# Mutating a minibinder against a Deinococcus methyltransferase

The target is a putative BioC-family methyltransferase from Deinococcus, or possibly one domain of it: MLDIGAGAGHGLGALAWRGHTGRAVGVDPIPGLGVTAGQAEALPFPDGTFDVALLVRVLAHLPDPARALAEAWRVLRPGGQLVLAAQGADHLAGTWRALGRPTSANGPDNALREALQAAGHPAWRLDVRLPVTLTADNAEALVESYGLRLTINPARFPITDRLHLCVYIAVKS

The starting design is a 75-residue minibinder: MRPVEVSLRRFSPDFSPETFRRVVKTLKLVVRIFVDDFFDKAGLDDTPSAFSRFEKSLSAVSFRLALRLRRRRQQ

The two are predicted to dock like this:
Amino acid sequence: MLDIGAGAGHGLGALAWRGHTGRAVGVDPIPGLGVTAGQAEALPFPDGTFDVALLVRVLAHLPDPARALAEAWRVLRPGGQLVLAAQGADHLAGTWRALGRPTSANGPDNALREALQAAGHPAWRLDVRLPVTLTADNAEALVESYGLRLTINPARFPITDRLHLCVYIAVKS
Amino acid sequence: MRPVEVSLRRFSPDFSPETFRRVVKTLKLVVRIFVDDFFDKAGLDDTPSAFSRFEKSLSAVSFRLALRLRRRRQQ
Repeated sequence: MLDIGAGAGHGLGALAWRGHTGRAVGVDPIPGLGVTAGQAEALPFPDGTFDVALLVRVLAHLPDPARALAEAWRVLRPGGQLVLAAQGADHLAGTWRALGRPTSANGPDNALREALQAAGHPAWRLDVRLPVTLTADNAEALVESYGLRLTINPARFPITDRLHLCVYIAVKS
Repeated sequence: MRPVEVSLRRFSPDFSPETFRRVVKTLKLVVRIFVDDFFDKAGLDDTPSAFSRFEKSLSAVSFRLALRLRRRRQQ
């Protein structure tokens, strides 16, 4: 399994903690501990190396998404899975409204669909919506983790909201 | 609490049963990474409960999809 845009390797650490026995490799241009240095548009791996390639909340931020998809496809073995994921339009929509930042209808999930269509890879799309309740303290921690400077009005919390993940999976023939 | 919603919007050919099982395993893994990262960043500590509800919902959906894929192959 290859995690493209792995950053500090937190996703890989979660896999190891949960007893994932498959080999997991992370790649990022600014890698953390245990992450391979590299760019999504020129992966430092041979053809057919991996059974799964992940681009989670990454593709829309890359300088050349089409090249990154071509590289992710190249490093997959036959029968391997390409996985793209982005936050959907329902992701924390109530919380963002309470913070004065309503979500856009043109979210990163549209970019994923368009990129896959341009690449010509038939894919399944899955939408996952998970309920969550956020306190004002939870919202403050989240805003800080995103590097945002937003005012938290404690009177608007707790908020019952949803996580929303859009996932595309294509299988290499 | 609102129920977990898992919906599938397909625009590709049907997978073999073996490929479908691999896809389901990958989905569970991706969702787990997403939930763990979010709960850590937000200071939430209920990750196991949220993920367990997701797994139950996905198992029910994946069973129905597997039956649909078998019927399509028999036709």

The site centres on a target strand running from Trp124 to Leu134. The binder's own strand pairs with it, while the binder's first helix lies across nearby hydrophobic residues, including the target's Leu163, Leu165 and Ile169, and its second helix passes alongside.

All structures and binding effects here are computed rather than measured, so they may be mistaken. Each round mutates the best design so far, called the template, and is compared with it.

## Round 1: L8Y and L29V

Q: What happens when the binder's strand gains a tyrosine and its first helix a smaller side chain?

A: The design ranks about level, so the template stays. Tyr8 keeps the leucine's contact with target Leu126 but loses Trp124. Val29 trades target Leu15 for Met1, one hydrophobic partner for another.

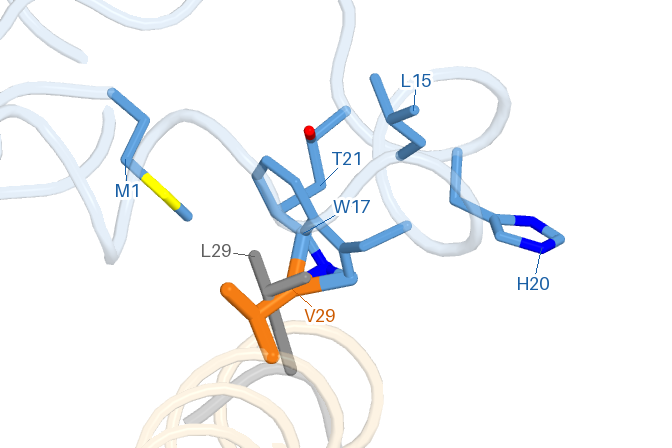
L29V near target Met1 and Leu15, with the old side chain gray, the new one orange and target residues blue. Throughout, dashed lines are the polar contacts of just the one model drawn; only those that persist from model to model count as bonds in the text.

## Round 2: M1L and R32K

Q: Do conservative swaps at the binder's tip and in its first helix matter?

A: They are predicted to be harmless, and neither is kept. Leu1 touches target Thr160 but no longer Pro131. Lys32 leaves target Arg18, and binder Asp36 loses its salt bridge to that arginine. Relief from charge repulsion may offset the loss.

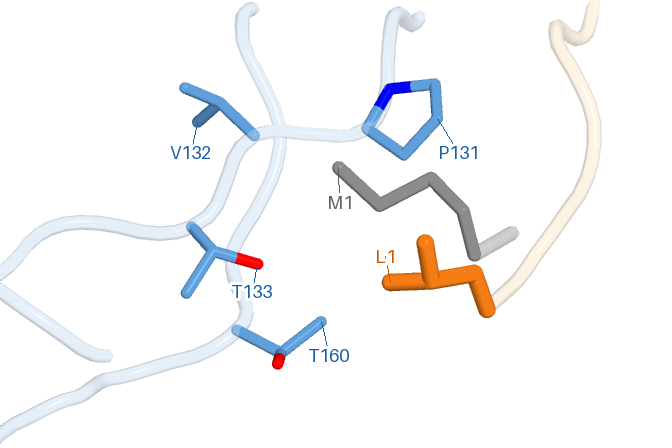
M1L beside target Pro131 and Thr160.

## Round 3: L8Q and D36N

Q: How do amides fare in the strand and first helix?

A: The modelled interaction barely changes, and the template stands. Gln8 replaces packing against target Trp124 and Leu126 with a hydrogen bond to Trp124. Uncharged Asn36 gives up the salt bridge to target Arg18, which therefore looks dispensable.

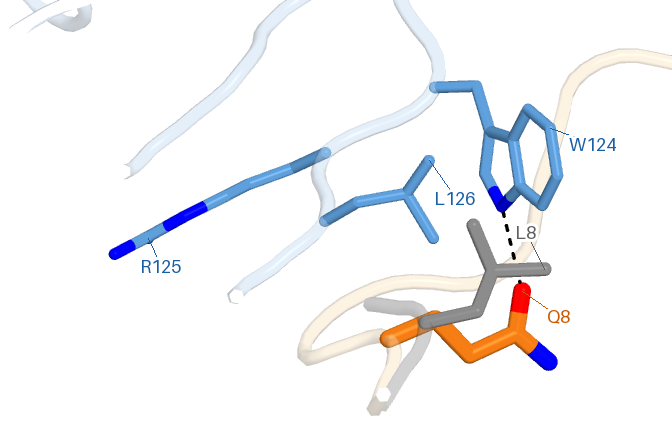
L8Q with target Trp124 and Leu126.

## Round 4: V6I and F20Y

Q: What comes of an extra methyl group in the strand and a hydroxyl in the first helix?

A: The ranking holds steady, and both are set aside. Ile6 still meets target Leu126, and Tyr20 still rests against target Trp124. Each preserves the basic shape of the residue it replaces.

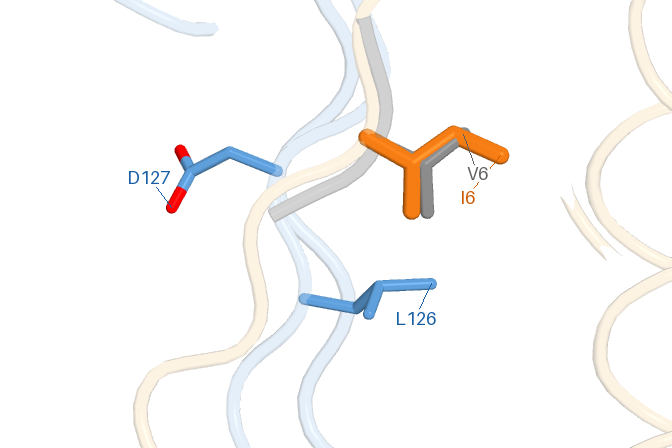
V6I next to target Leu126 and Asp127.

## Round 5: E5L and V23A

Q: Suppose the strand loses a charge while a first-helix residue shrinks?

A: Predicted binding is about the same, leaving the template in place. Leu5 loses the salt bridge to target Arg162 and shifts its packing from Arg129 to Leu130 and Pro131, but its backbone still bonds to Arg129. Ala23, though small, still reaches target Ile169.

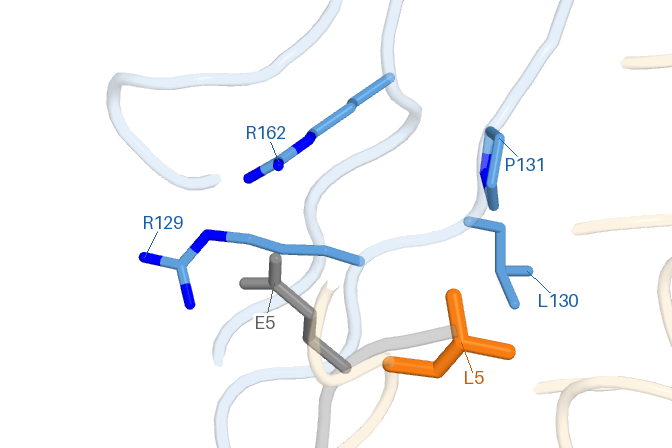
E5L among target Arg129, Leu130, Pro131 and Arg162.

## Round 6: S12D and F38Y

Q: What about an acid in the loop after the strand, plus a hydroxyl on a first-helix ring?

A: The pair is predicted to impair binding and is dropped. Binder Phe38 sits among target Leu92, Leu134, Leu142 and Leu163. Tyr38 loses Leu134 and hydrogen-bonds to target Arg57, Gln87 and Tyr146, bonds that may not repay the cost of burying a hydroxyl. Asp12, like the serine, only grazes the target, but it could share the blame.

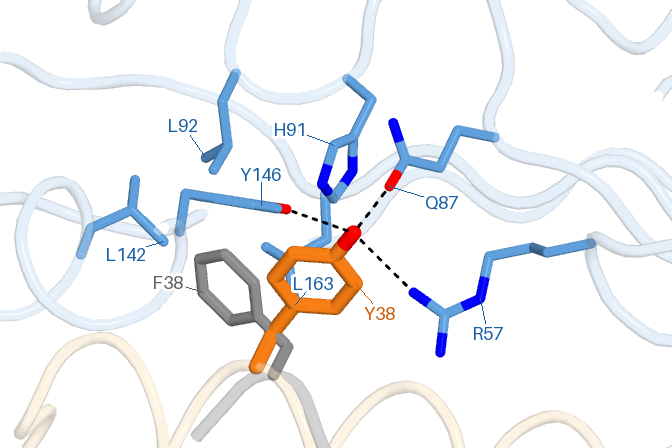
F38Y with target Arg57, Gln87, Leu92, Leu142, Tyr146 and Leu163.

## Round 7: R2E and F15M

Q: What follows from reversing a charge in one loop and removing a ring from another?

A: The design ranks no higher or lower, so nothing carries forward. Glu2 turns a like-charge encounter with target Arg162 into a salt bridge and touches Pro131. Met15 keeps target Trp124 but loses Val171. The effects may cancel, or both may be small.

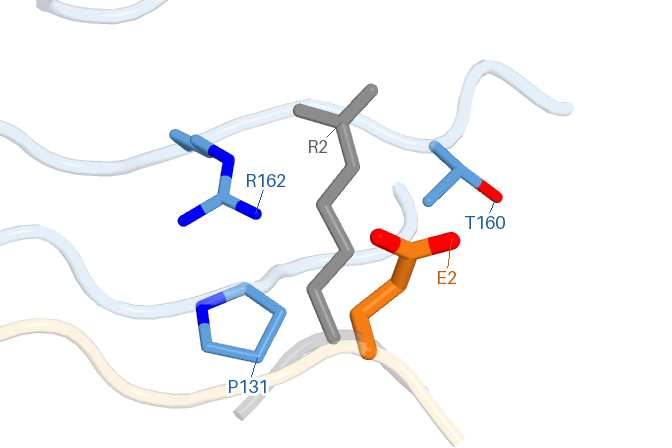
R2E near target Pro131 and Arg162.

## Round 8: T26F and D37Y

Q: How does the first helix respond when two small polar residues become aromatic?

A: The modelled interaction gets weaker, and the template is retained. Phe26 contacts target Val52 but forfeits the threonine's hydrogen bond to Gln81. Tyr37 lies against target Arg57 without the aspartate's salt bridge. Binder Leu27 also loses target Leu126 and Ile169, suggesting that the added bulk shifts the helix.

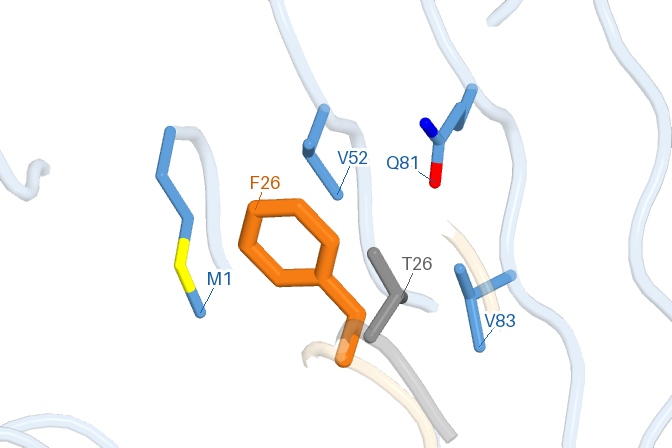
T26F with target Val52 and Gln81.

## Round 9: L27M and A50M

Q: What does a methionine in each helix do?

A: This design ranks higher and becomes the template. Met27 keeps target Leu126 and Ile169, while binder Val30 picks up its former partner Val167. Ala50 has no lasting contact, whereas Met50 reaches target Leu130 and Pro131. Covering that hydrophobic patch with a long, flexible side chain plausibly explains the gain, though neither mutation is tested alone.

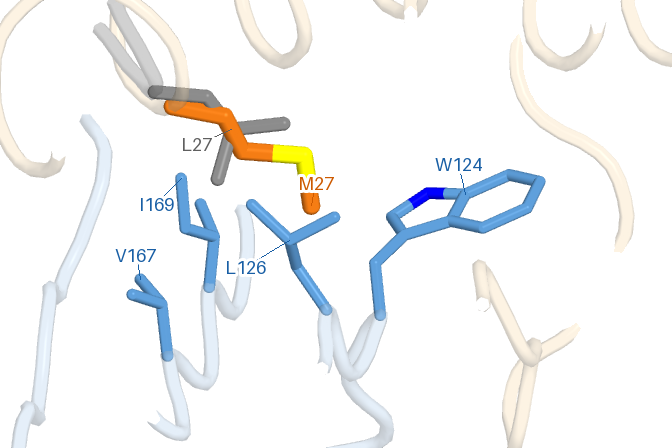
L27M among target Trp124, Leu126, Val167 and Ile169.

## Round 10: F11P

Q: What if proline replaces the phenylalanine in the loop after the strand?

A: It is predicted to improve binding and joins the template. Phe11 makes a backbone hydrogen bond with target Ala123 and leans on Arg125 and Tyr168. Pro11 gives these up and nestles against target Pro122, Ala123 and Trp124. Its ring restricts the backbone, which may hold the loop in a shape that fits.

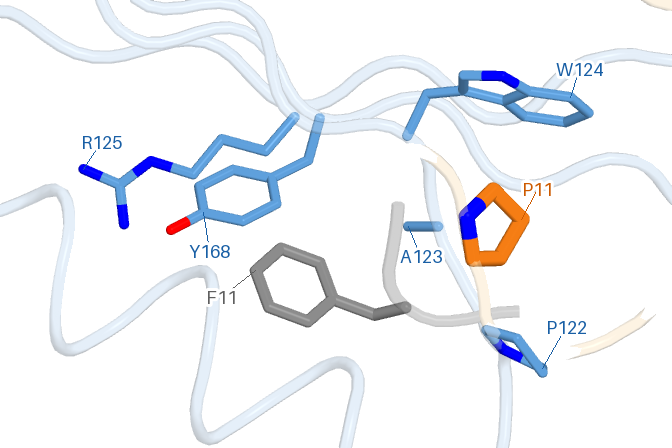
F11P with target Pro122, Ala123, Trp124, Arg125 and Tyr168.

## Round 11: R32K and K41V

Q: How much depends on these basic side chains of the first helix?

A: Changing them is predicted to be harmless, and the template is unaltered. Lys32 again lets go of target Arg18. Lys41 rests on target Ser145, which the shorter Val41 only brushes. Neither contact appears to contribute much.

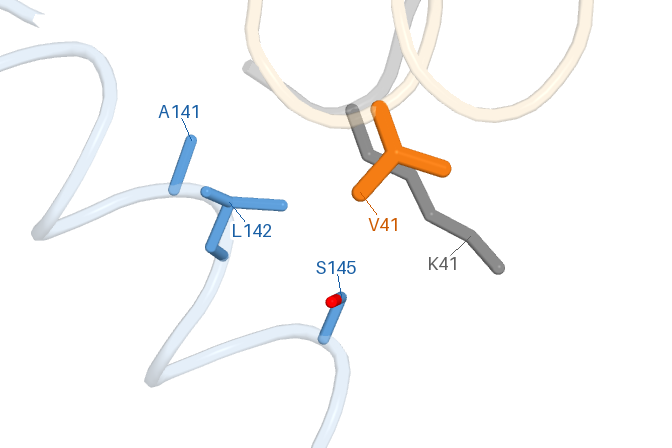
K41V beside target Ala141, Leu142 and Ser145.

## Round 12: R10P and T19V

Q: What happens with a second loop proline and a valine early in the first helix?

A: The pair is predicted to be helpful, and both enter the template. The contacts do not show why: Pro10 still touches target Trp124, and Val19 still touches target Val171. Proline may stiffen the loop further, and swapping threonine's hydroxyl for a methyl may suit a nonpolar neighbour.

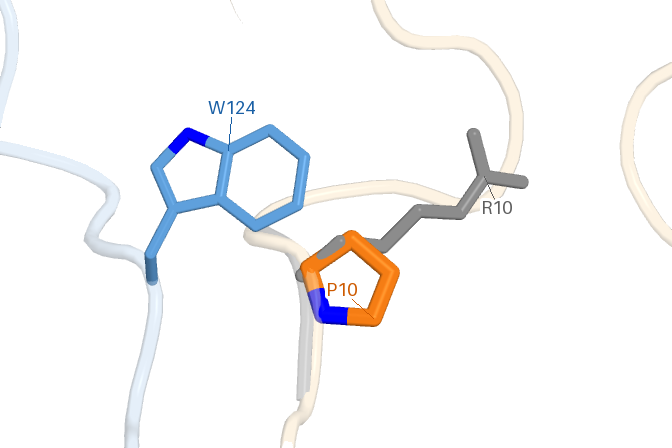
R10P against target Trp124.

## Round 13: V6R and V31F

Q: What if valines in the strand and first helix both grow much larger?

A: The design ranks far lower and is discarded. Both valines make only glancing contact in the template. Arg6 and Phe31 now both press on target Val128, Phe31 also meets Leu165, and binder Glu5 stops packing against target Arg129. Crowding, or a charge against a hydrophobic surface, may disturb the paired strands.

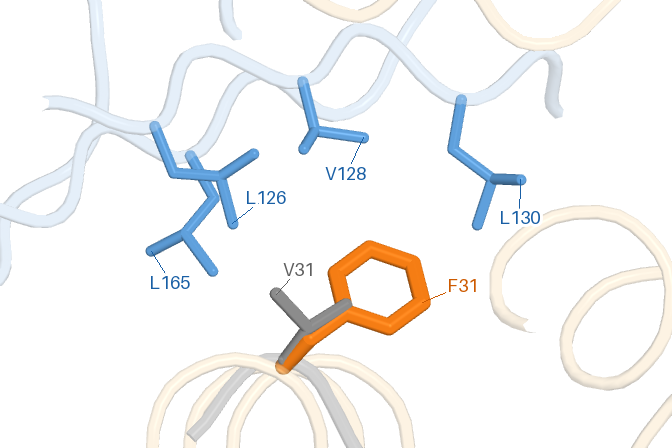
V31F with target Leu126, Val128, Leu130 and Leu165.

## Round 14: V6H and F39V

Q: And histidine at that strand position, with a smaller residue late in the first helix?

A: The modelled interaction gets weaker, so the template stays. Val39 loses the phenylalanine's contact with target Val132. His6, like Arg6, reaches target Val128, and binder Glu5 again slips off target Arg129. Since isoleucine is tolerated earlier, position 6 may prefer branched, nonpolar residues, although every test includes a second mutation.

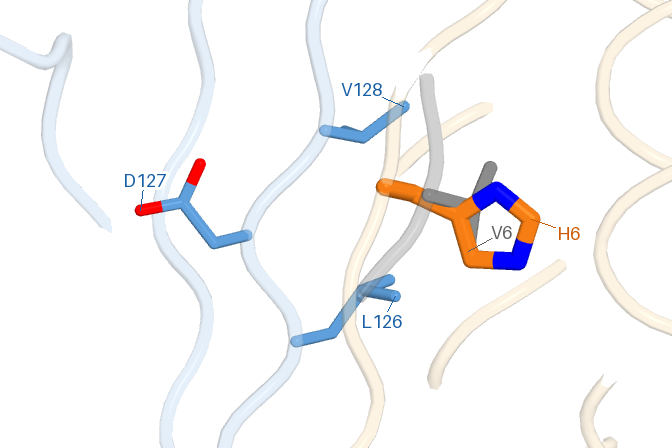
V6H near target Leu126, Asp127 and Val128.

## Round 15: R2Y

Q: What does an aromatic ring do near the binder's amino terminus?

A: The ranking hardly moves, and Arg2 remains. Tyr2 leaves target Pro131 for Thr160, Asp161 and Arg162. The like-charge pairing disappears, but so does the salt bridge from binder Glu5 to target Arg162.

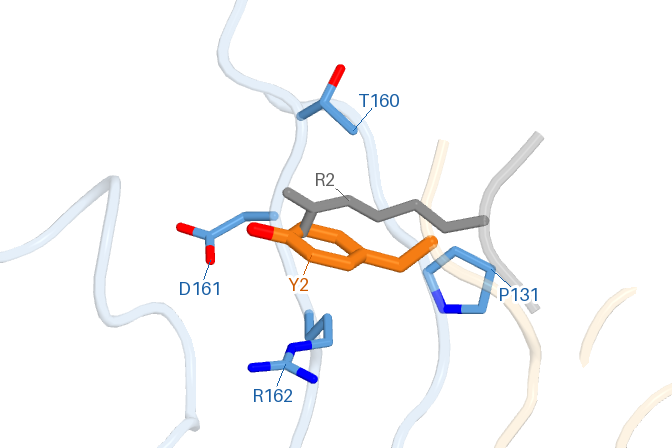
R2Y with target Pro131, Thr160, Asp161 and Arg162.

## Round 16: R2P and R32K

Q: What about proline there, together with lysine in the first helix?

A: The pair is predicted to be harmless and is not adopted. Pro2 keeps target Pro131 and adds packing with Thr160 and Arg162, while Lys32 once more loses target Arg18. Position 2 seems to accept very different chemistries.

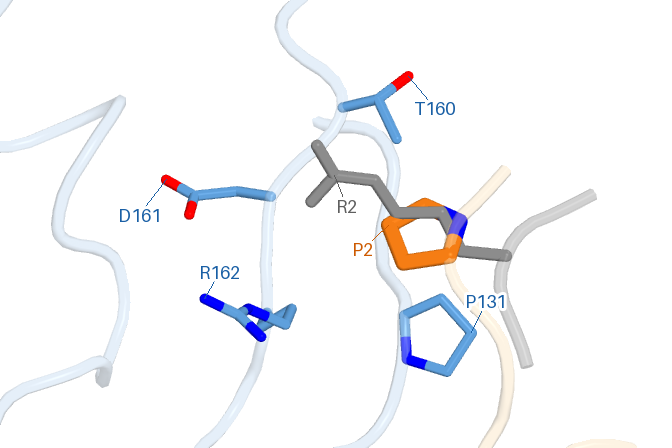
R2P beside target Pro131, Thr160 and Arg162.

## Round 17: E5Q and R32F

Q: Does it matter if the strand loses an acid and the first helix a base?

A: Predicted binding stays level, and the template is unchanged. Gln5 preserves the backbone bond and packing with target Arg129, without the salt bridge to Arg162. Phe32 makes no lasting contact, another hint that target Arg18 adds little.

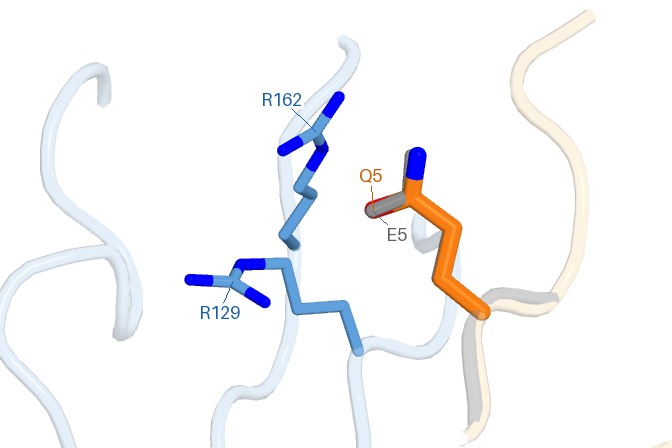
E5Q with target Arg129 and Arg162.

## Round 18: E5P and L8I

Q: What follows from putting proline and isoleucine into the strand itself?

A: The design ranks about the same, and neither is kept. Pro5 loses the salt bridge to target Arg162 but still packs and bonds with Arg129, presumably through its carbonyl, since proline has no backbone NH. Ile8 trades target Leu126 for Trp124.

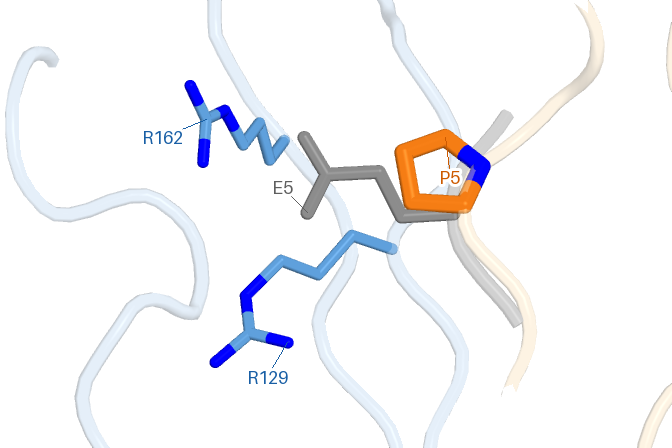
E5P next to target Arg129 and Arg162.

## What this target wants from a binder

The best design comes from round 12 and carries R10P, F11P, T19V, L27M and A50M. It ranks far higher than the start, with a confidently predicted interface.

Its sequence is: MRPVEVSLRPPSPDFSPEVFRRVVKTMKLVVRIFVDDFFDKAGLDDTPSMFSRFEKSLSAVSFRLALRLRRRRQQ

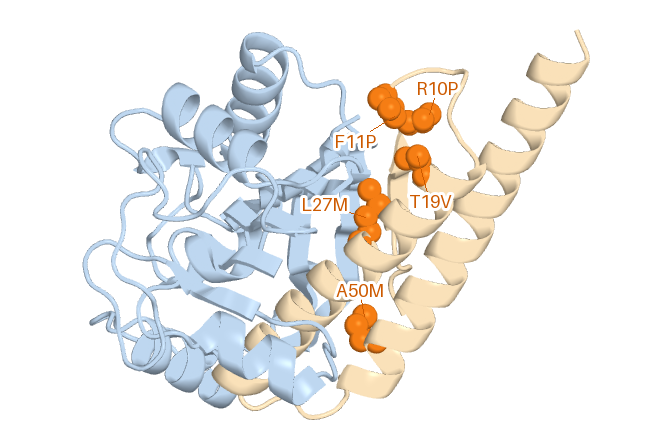
The final complex, with the target pale blue, the binder pale orange and side chains that differ from the start as orange spheres.

The predictions favor a strand pairing backed by hydrophobic packing. Binder residues 5, 7 and 9 bond through their backbones to target Arg129, Asp127 and Arg125, and prolines at 10 and 11 suit the following loop beside target Trp124.

In the binder's first helix, the favored pattern is nonpolar Val19, Phe20, Val23 and Met27 over target Trp124, Leu126, Ile169 and Val171, with small, polar Thr26 bonding to target Gln81. Binder Phe34, Phe38 and Phe39 cover the patch around target Leu163, while Met50 reaches target Leu130 and Pro131 from the second helix.

Binder positions 2, 5, 8 and 32 tolerate varied side chains, and salt bridges to target Arg18 and Arg162 appear optional. On evidence from paired mutations only, the predictions argue against large polar residues at binder position 6, aromatic bulk at 26, 31 and 37, a hydroxyl on Phe38 and a smaller residue at 39.